Antibody variants against the toxin RelE

The target is RelE, the toxin of a bacterial addiction module. Its site combines an acidic helical surface, a stretch of loop and several basic strand residues.

Target sequence: MPLHIVRKLQAWIDDVEDVGLSEVRKIPGYHDEPLKGNRTGQRSIRLSKAYRAIYIIDQEGTIEIVKLLEISKHGY

Starting antibody Fv: VH: QVQLVQSGAEVKKPGASVKVSCKGSGYTFTDYLMHWVRQAPGQRLEWIGEISTDSGYTKYNQKFKGRVTLTVDISASTAYMELSSLRSEDTAVYYCARTNFDDFYYLDIWGQGTLVTVSS VL: DVVMTQSPLSLPVTPGEPASISCRSSQSLDRVRLSNGLNWYLQKPGQSPQLLIYGVSNRASGVPDRFSGSGSGTDFTLKISRVEAEDVGVYYCMQSNLYPFTFGQGTKVEIK

H: and L: mark the antibody's heavy and light chains, and residues without a prefix belong to the target. Numbering runs sequentially along each chain. Every structure and every effect on binding here is computed, not measured.

1. Q: In CDR-H1, H:Asp31 only grazes Lys49. What does the swap H:D31T do?
A: The design ranks level with the start, which remains the running best. Threonine brushes Arg46 and Lys49, so the position seems too peripheral for its charge to matter.

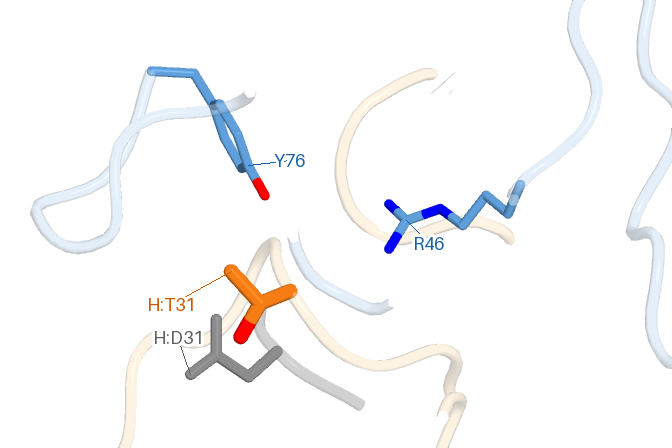
H:D31T near Arg46 and Tyr76, with the old side chain gray, the new one orange and target residues blue. The close-ups each come from a single predicted structure, whose polar contacts are dashed; some don't hold up in repeat predictions, and the text doesn't count them.

2. Q: H:Lys59, in CDR-H2, hydrogen-bonds to the backbone of Asp32. How does H:K59R fare?
A: Predicted binding is about the same, and the swap is not kept. Arginine makes the same bond, suggesting that either donor serves, although L:Tyr99 loses its backbone bond to Lys26.

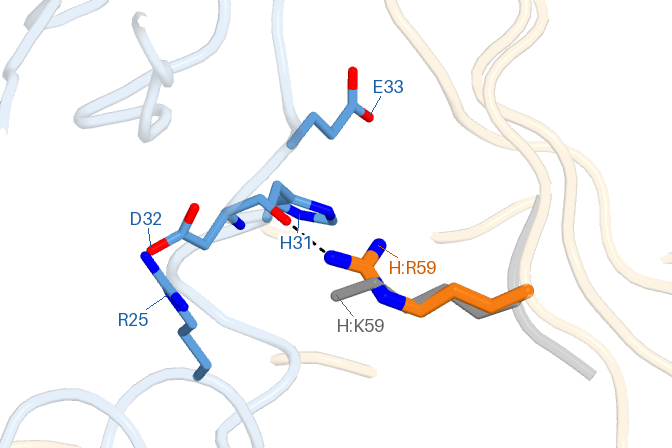
H:K59R with Arg25, His31, Asp32 and Glu33.

3. Q: H:Asn100, in CDR-H3, scarcely reaches Lys49. What follows from H:N100W?
A: The ranking hardly moves, so the start stands. Tryptophan rests against Lys49 while H:Phe101 loses that contact, perhaps just trading one aromatic partner for another.

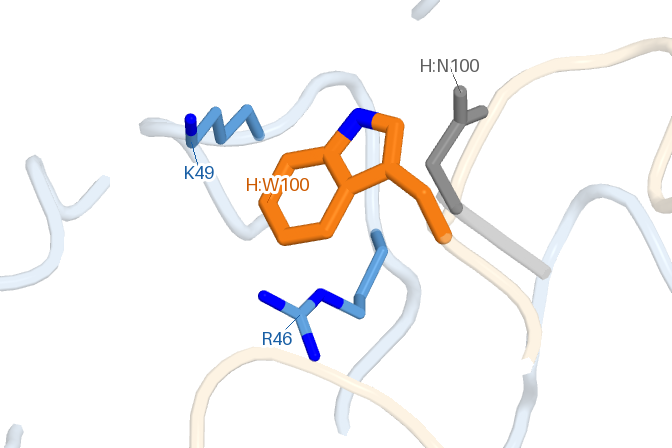
H:N100W beside Arg46 and Lys49.

4. Q: L:Val32, in CDR-L1, has no lasting contact with the target. What about L:V32F?
A: This is a large predicted gain and becomes the running best. Phenylalanine lies against Asp15, Val19 and Ile27, probably covering a hydrophobic patch beyond valine's reach. Its neighbours engage too: L:Arg31 forms a salt bridge with Glu23, and L:Arg33 adds packing and a backbone hydrogen bond to Asp15.

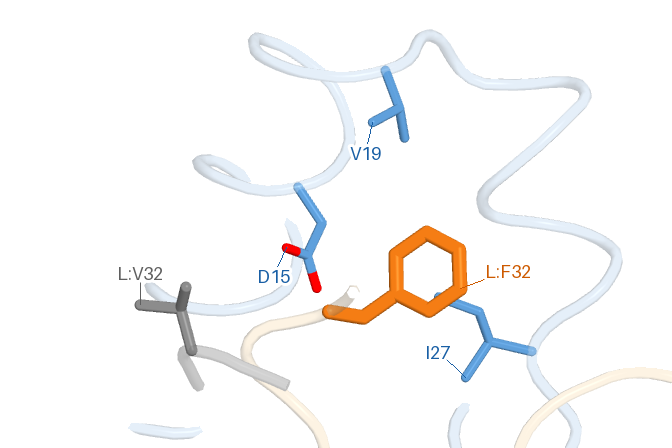
L:V32F with Asp15, Val19 and Ile27, the old binder overlaid on the new pose.

5. Q: H:Tyr57, in CDR-H2, sits against Glu33 and Pro34. What happens with H:Y57K?
A: The design is predicted to bind far worse than the running best. Lysine pairs with Glu33 but leaves Pro34, while the H:Ser52 bond to Glu33 and the H:Asp54 salt bridge to Arg52 disappear. The new charge pair apparently cannot repay the disruption around it.

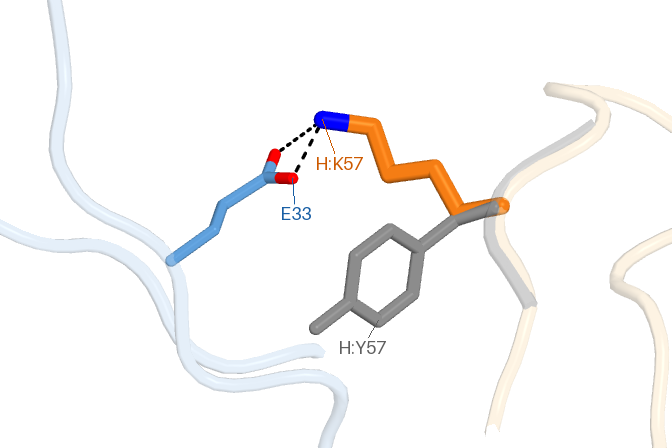
H:Y57K at Glu33, the old binder overlaid on the new pose.

6. Q: H:Thr28, in CDR-H1, makes no consistent target contact. Does H:T28Y matter?
A: It is computed to be neutral and is not carried forward. Tyrosine reaches His74, but H:Asp31 loses touch with Lys49, and contact at this edge seems worth little.

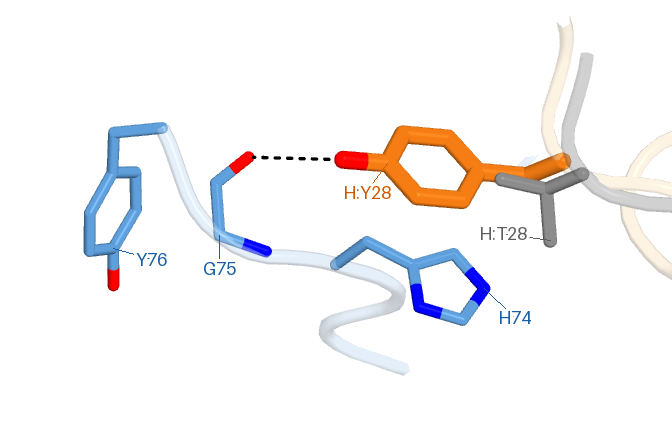
H:T28Y near His74, Gly75 and Tyr76.

7. Q: L:Arg31, in CDR-L1, forms a salt bridge with Glu23. How does L:R31P compare?
A: It ranks worse. Proline makes no stable contact, and L:Arg33 loses its bridge to Asp14. The missing charge is a likely cause, and proline may also constrain the loop.

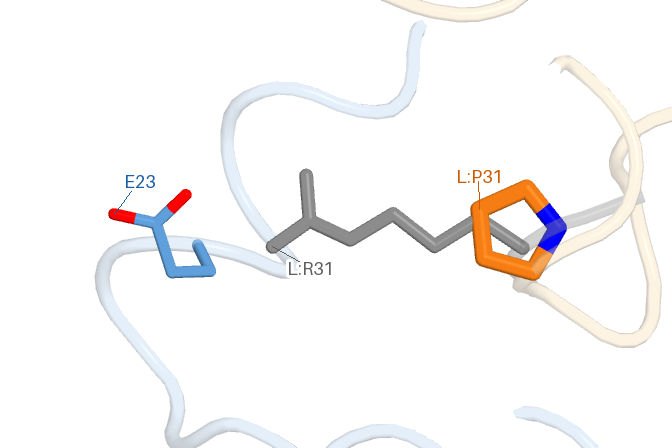
L:R31P beside Glu23.

8. Q: H:Thr28 still has no regular partner on the target. What does H:T28L bring?
A: There is no clear predicted change, and threonine stays. Leucine meets His74 as tyrosine does, again suggesting that this contact adds little.

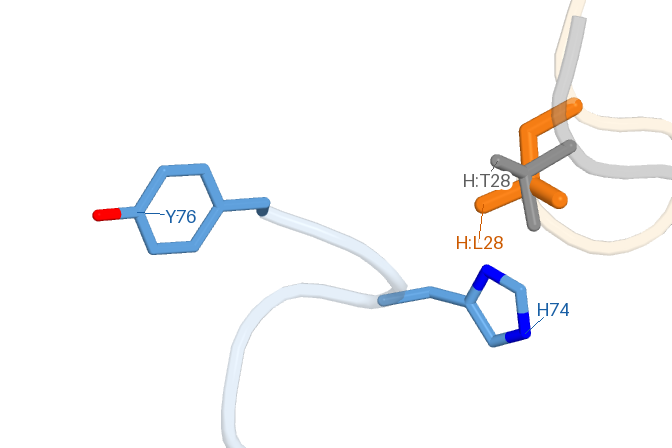
H:T28L near His74 and Tyr76.

9. Q: L:Arg33, in CDR-L1, touches Ala11 and forms salt bridges with Asp14, Asp15 and Asp18. What is the effect of L:R33G?
A: It is strongly disfavored by the calculation. Glycine holds none of these contacts, and the L:Arg31 bridge to Glu23 also goes. The acidic helix probably needs a long, positive partner, and glycine may loosen the loop as well.

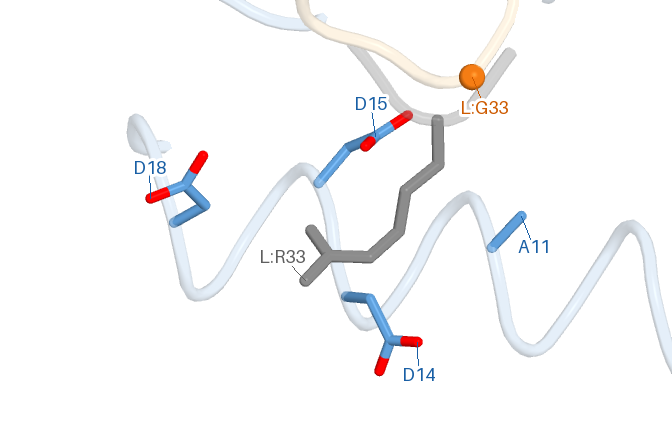
L:R33G with Ala11, Asp14, Asp15 and Asp18.

10. Q: L:Tyr99, in CDR-L3, lies against Lys26 and Pro28 and shares a backbone-to-backbone hydrogen bond with Lys26. Where does L:Y99V rank?
A: It ranks far worse. Valine keeps the backbone bond and Pro28 but no longer packs against Lys26, plausibly because it is too short. The H:Lys59 bond to Asp32 and the L:Arg33 bridge to Asp14 are also lost.

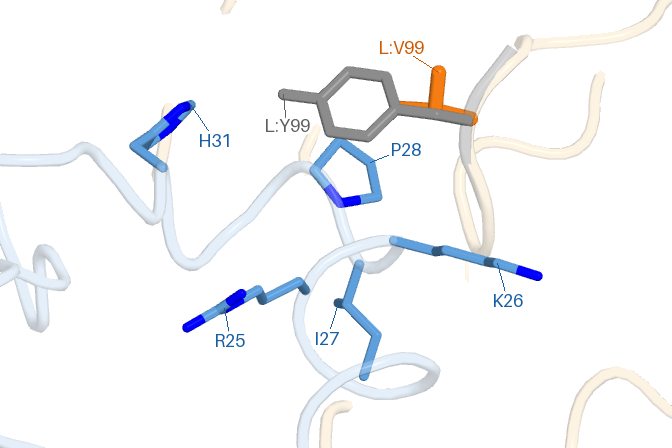
L:Y99V with Arg25, Lys26, Ile27, Pro28 and His31.

11. Q: What if L:Y99R replaces that same tyrosine over Lys26 and Pro28?
A: The result is a large predicted loss. Arginine likewise retains the backbone bond and Pro28 while giving up the Lys26 packing. Length alone seems no substitute for a ring, and positive charge may sit poorly beside lysine.

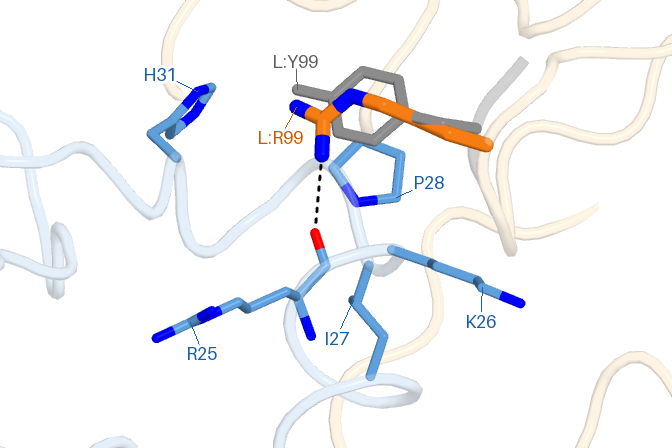
L:Y99R among Arg25, Lys26, Ile27, Pro28 and His31.

12. Q: Next door in CDR-L3, L:Leu98 leans on Lys26. What comes of L:L98V?
A: The design ranks alongside the running best without replacing it. Valine only skims Lys26 and Pro28, so close packing from this position appears dispensable.

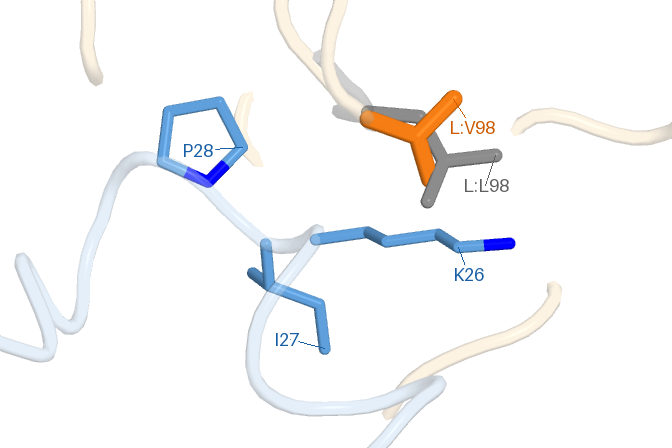
L:L98V near Lys26, Ile27 and Pro28.

13. Q: Back at L:Tyr99, which covers Lys26 and Pro28, how does L:Y99T do?
A: It is computed to be unfavorable. Threonine loses the same contacts as valine does here, but adds a hydrogen bond to the Lys26 backbone. That may explain why the loss is milder than with valine or arginine.

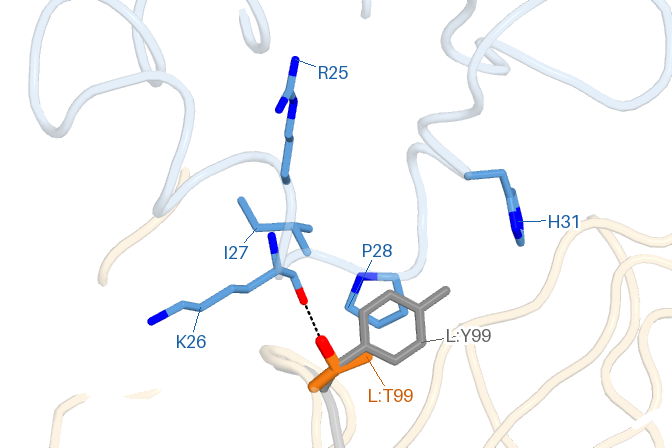
L:Y99T beside Arg25, Lys26, Ile27, Pro28 and His31.

14. Q: H:Tyr57 contacts Glu33 and Pro34. What does H:Y57N change?
A: Predicted binding is essentially unchanged, and tyrosine stays. Asparagine keeps both contacts and hydrogen-bonds to Glu33 and the Pro34 backbone. Set beside lysine, it suggests that engaging both residues matters more than having a ring.

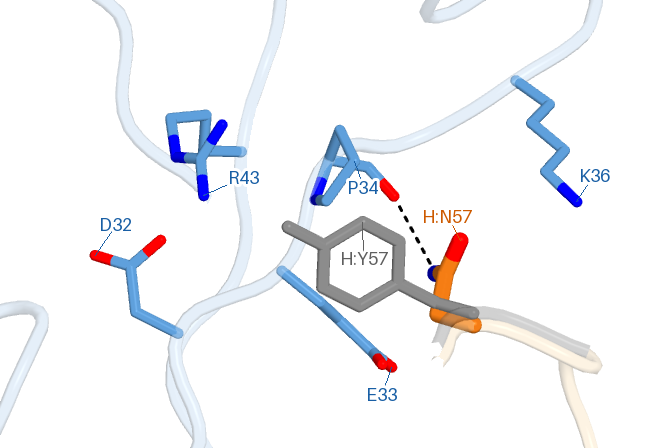
H:Y57N with Asp32, Glu33, Pro34, Lys36 and Arg43.

15. Q: L:Phe32 nestles against Asp15, Val19 and Ile27. How does L:F32W fare?
A: It is predicted to bind far worse. Tryptophan keeps Val19 and Ile27 but not Asp15, and the bridges from L:Arg31 to Glu23 and L:Arg33 to Asp14 break. The larger ring may push its neighbours out of place.

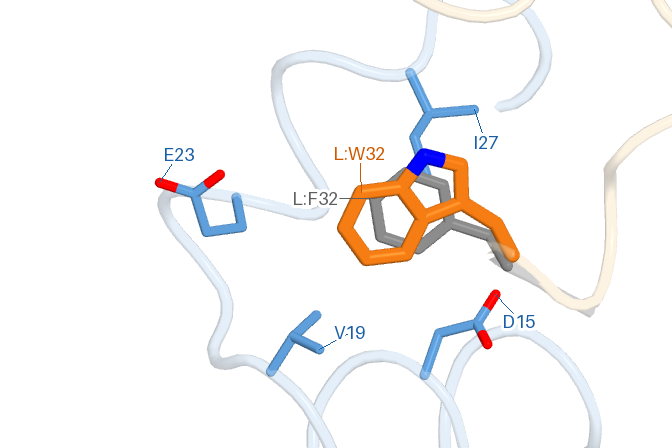
L:F32W with Asp15, Val19, Glu23 and Ile27.

16. Q: L:Phe101, in CDR-L3, rests on Pro28. What happens with L:F101L?
A: The swap is favored by the calculation and joins the running best. Leucine still meets Pro28, while H:Phe101 gains contact with Ser48 and H:Asp54 bridges to Arg46. Both additions also appear in neutral designs, so the contacts do not explain the gain.

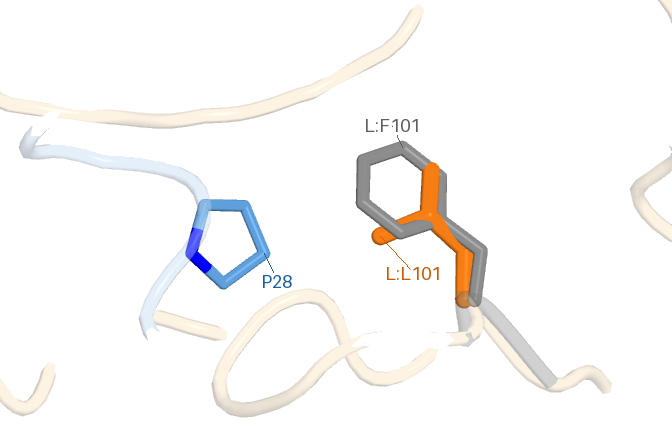
L:F101L beside Pro28.

17. Q: With L:Leu101 in place, L:Arg31 still pairs with Glu23. What does L:R31P do in this setting?
A: It ranks worse than the running best. Proline again gives up the salt bridge, and added contacts with Asp15 from L:Phe32 and L:Arg33 apparently fail to compensate.

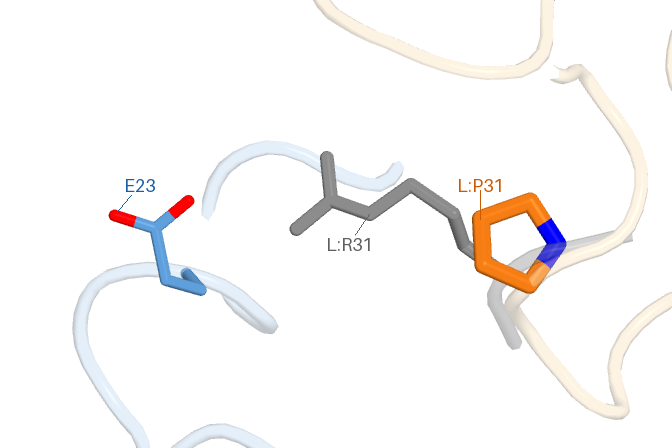
L:R31P near Glu23.

The overall best is design 16, which carries L:V32F and L:F101L. It is predicted to bind far better than the start, and its interface is modelled with confidence.

Final sequence: VH: QVQLVQSGAEVKKPGASVKVSCKGSGYTFTDYLMHWVRQAPGQRLEWIGEISTDSGYTKYNQKFKGRVTLTVDISASTAYMELSSLRSEDTAVYYCARTNFDDFYYLDIWGQGTLVTVSS VL: DVVMTQSPLSLPVTPGEPASISCRSSQSLDRFRLSNGLNWYLQKPGQSPQLLIYGVSNRASGVPDRFSGSGSGTDFTLKISRVEAEDVGVYYCMQSNLYPLTFGQGTKVEIK

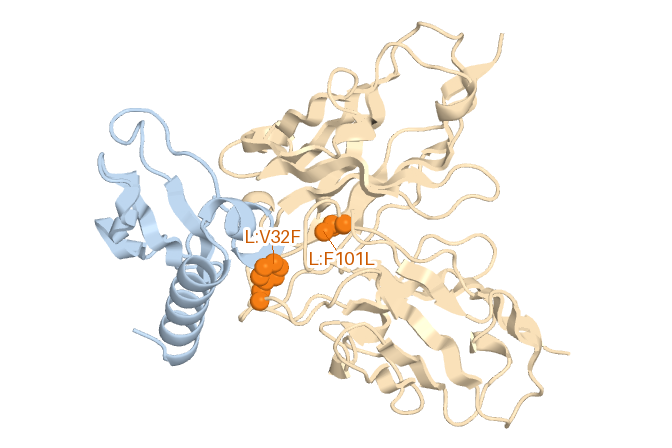
The final complex, with the target pale blue, the binder pale orange and side chains that differ from the start as orange spheres.

What does this target want from a binder? In CDR-L1, the predictions favor a medium-sized ring between two positive charges. L:Phe32 covers Val19 and Ile27, L:Arg31 pairs with Glu23, and L:Arg33 meets the acidic cluster of Asp14, Asp15 and Asp18. In CDR-L3, they favor L:Tyr99 across Lys26 and Pro28, and leucine over phenylalanine at L:101. In CDR-H2, either tyrosine or asparagine at H:57 suits Glu33 and Pro34.

The calculations argue against proline at L:31, valine or tryptophan at L:32, glycine at L:33, lysine at H:57, and valine, arginine or threonine at L:99. The swaps tried at H:28, H:31, H:59, H:100 and L:98 make little predicted difference. A new contact, even a salt bridge, is best judged together with what happens to the contacts around it.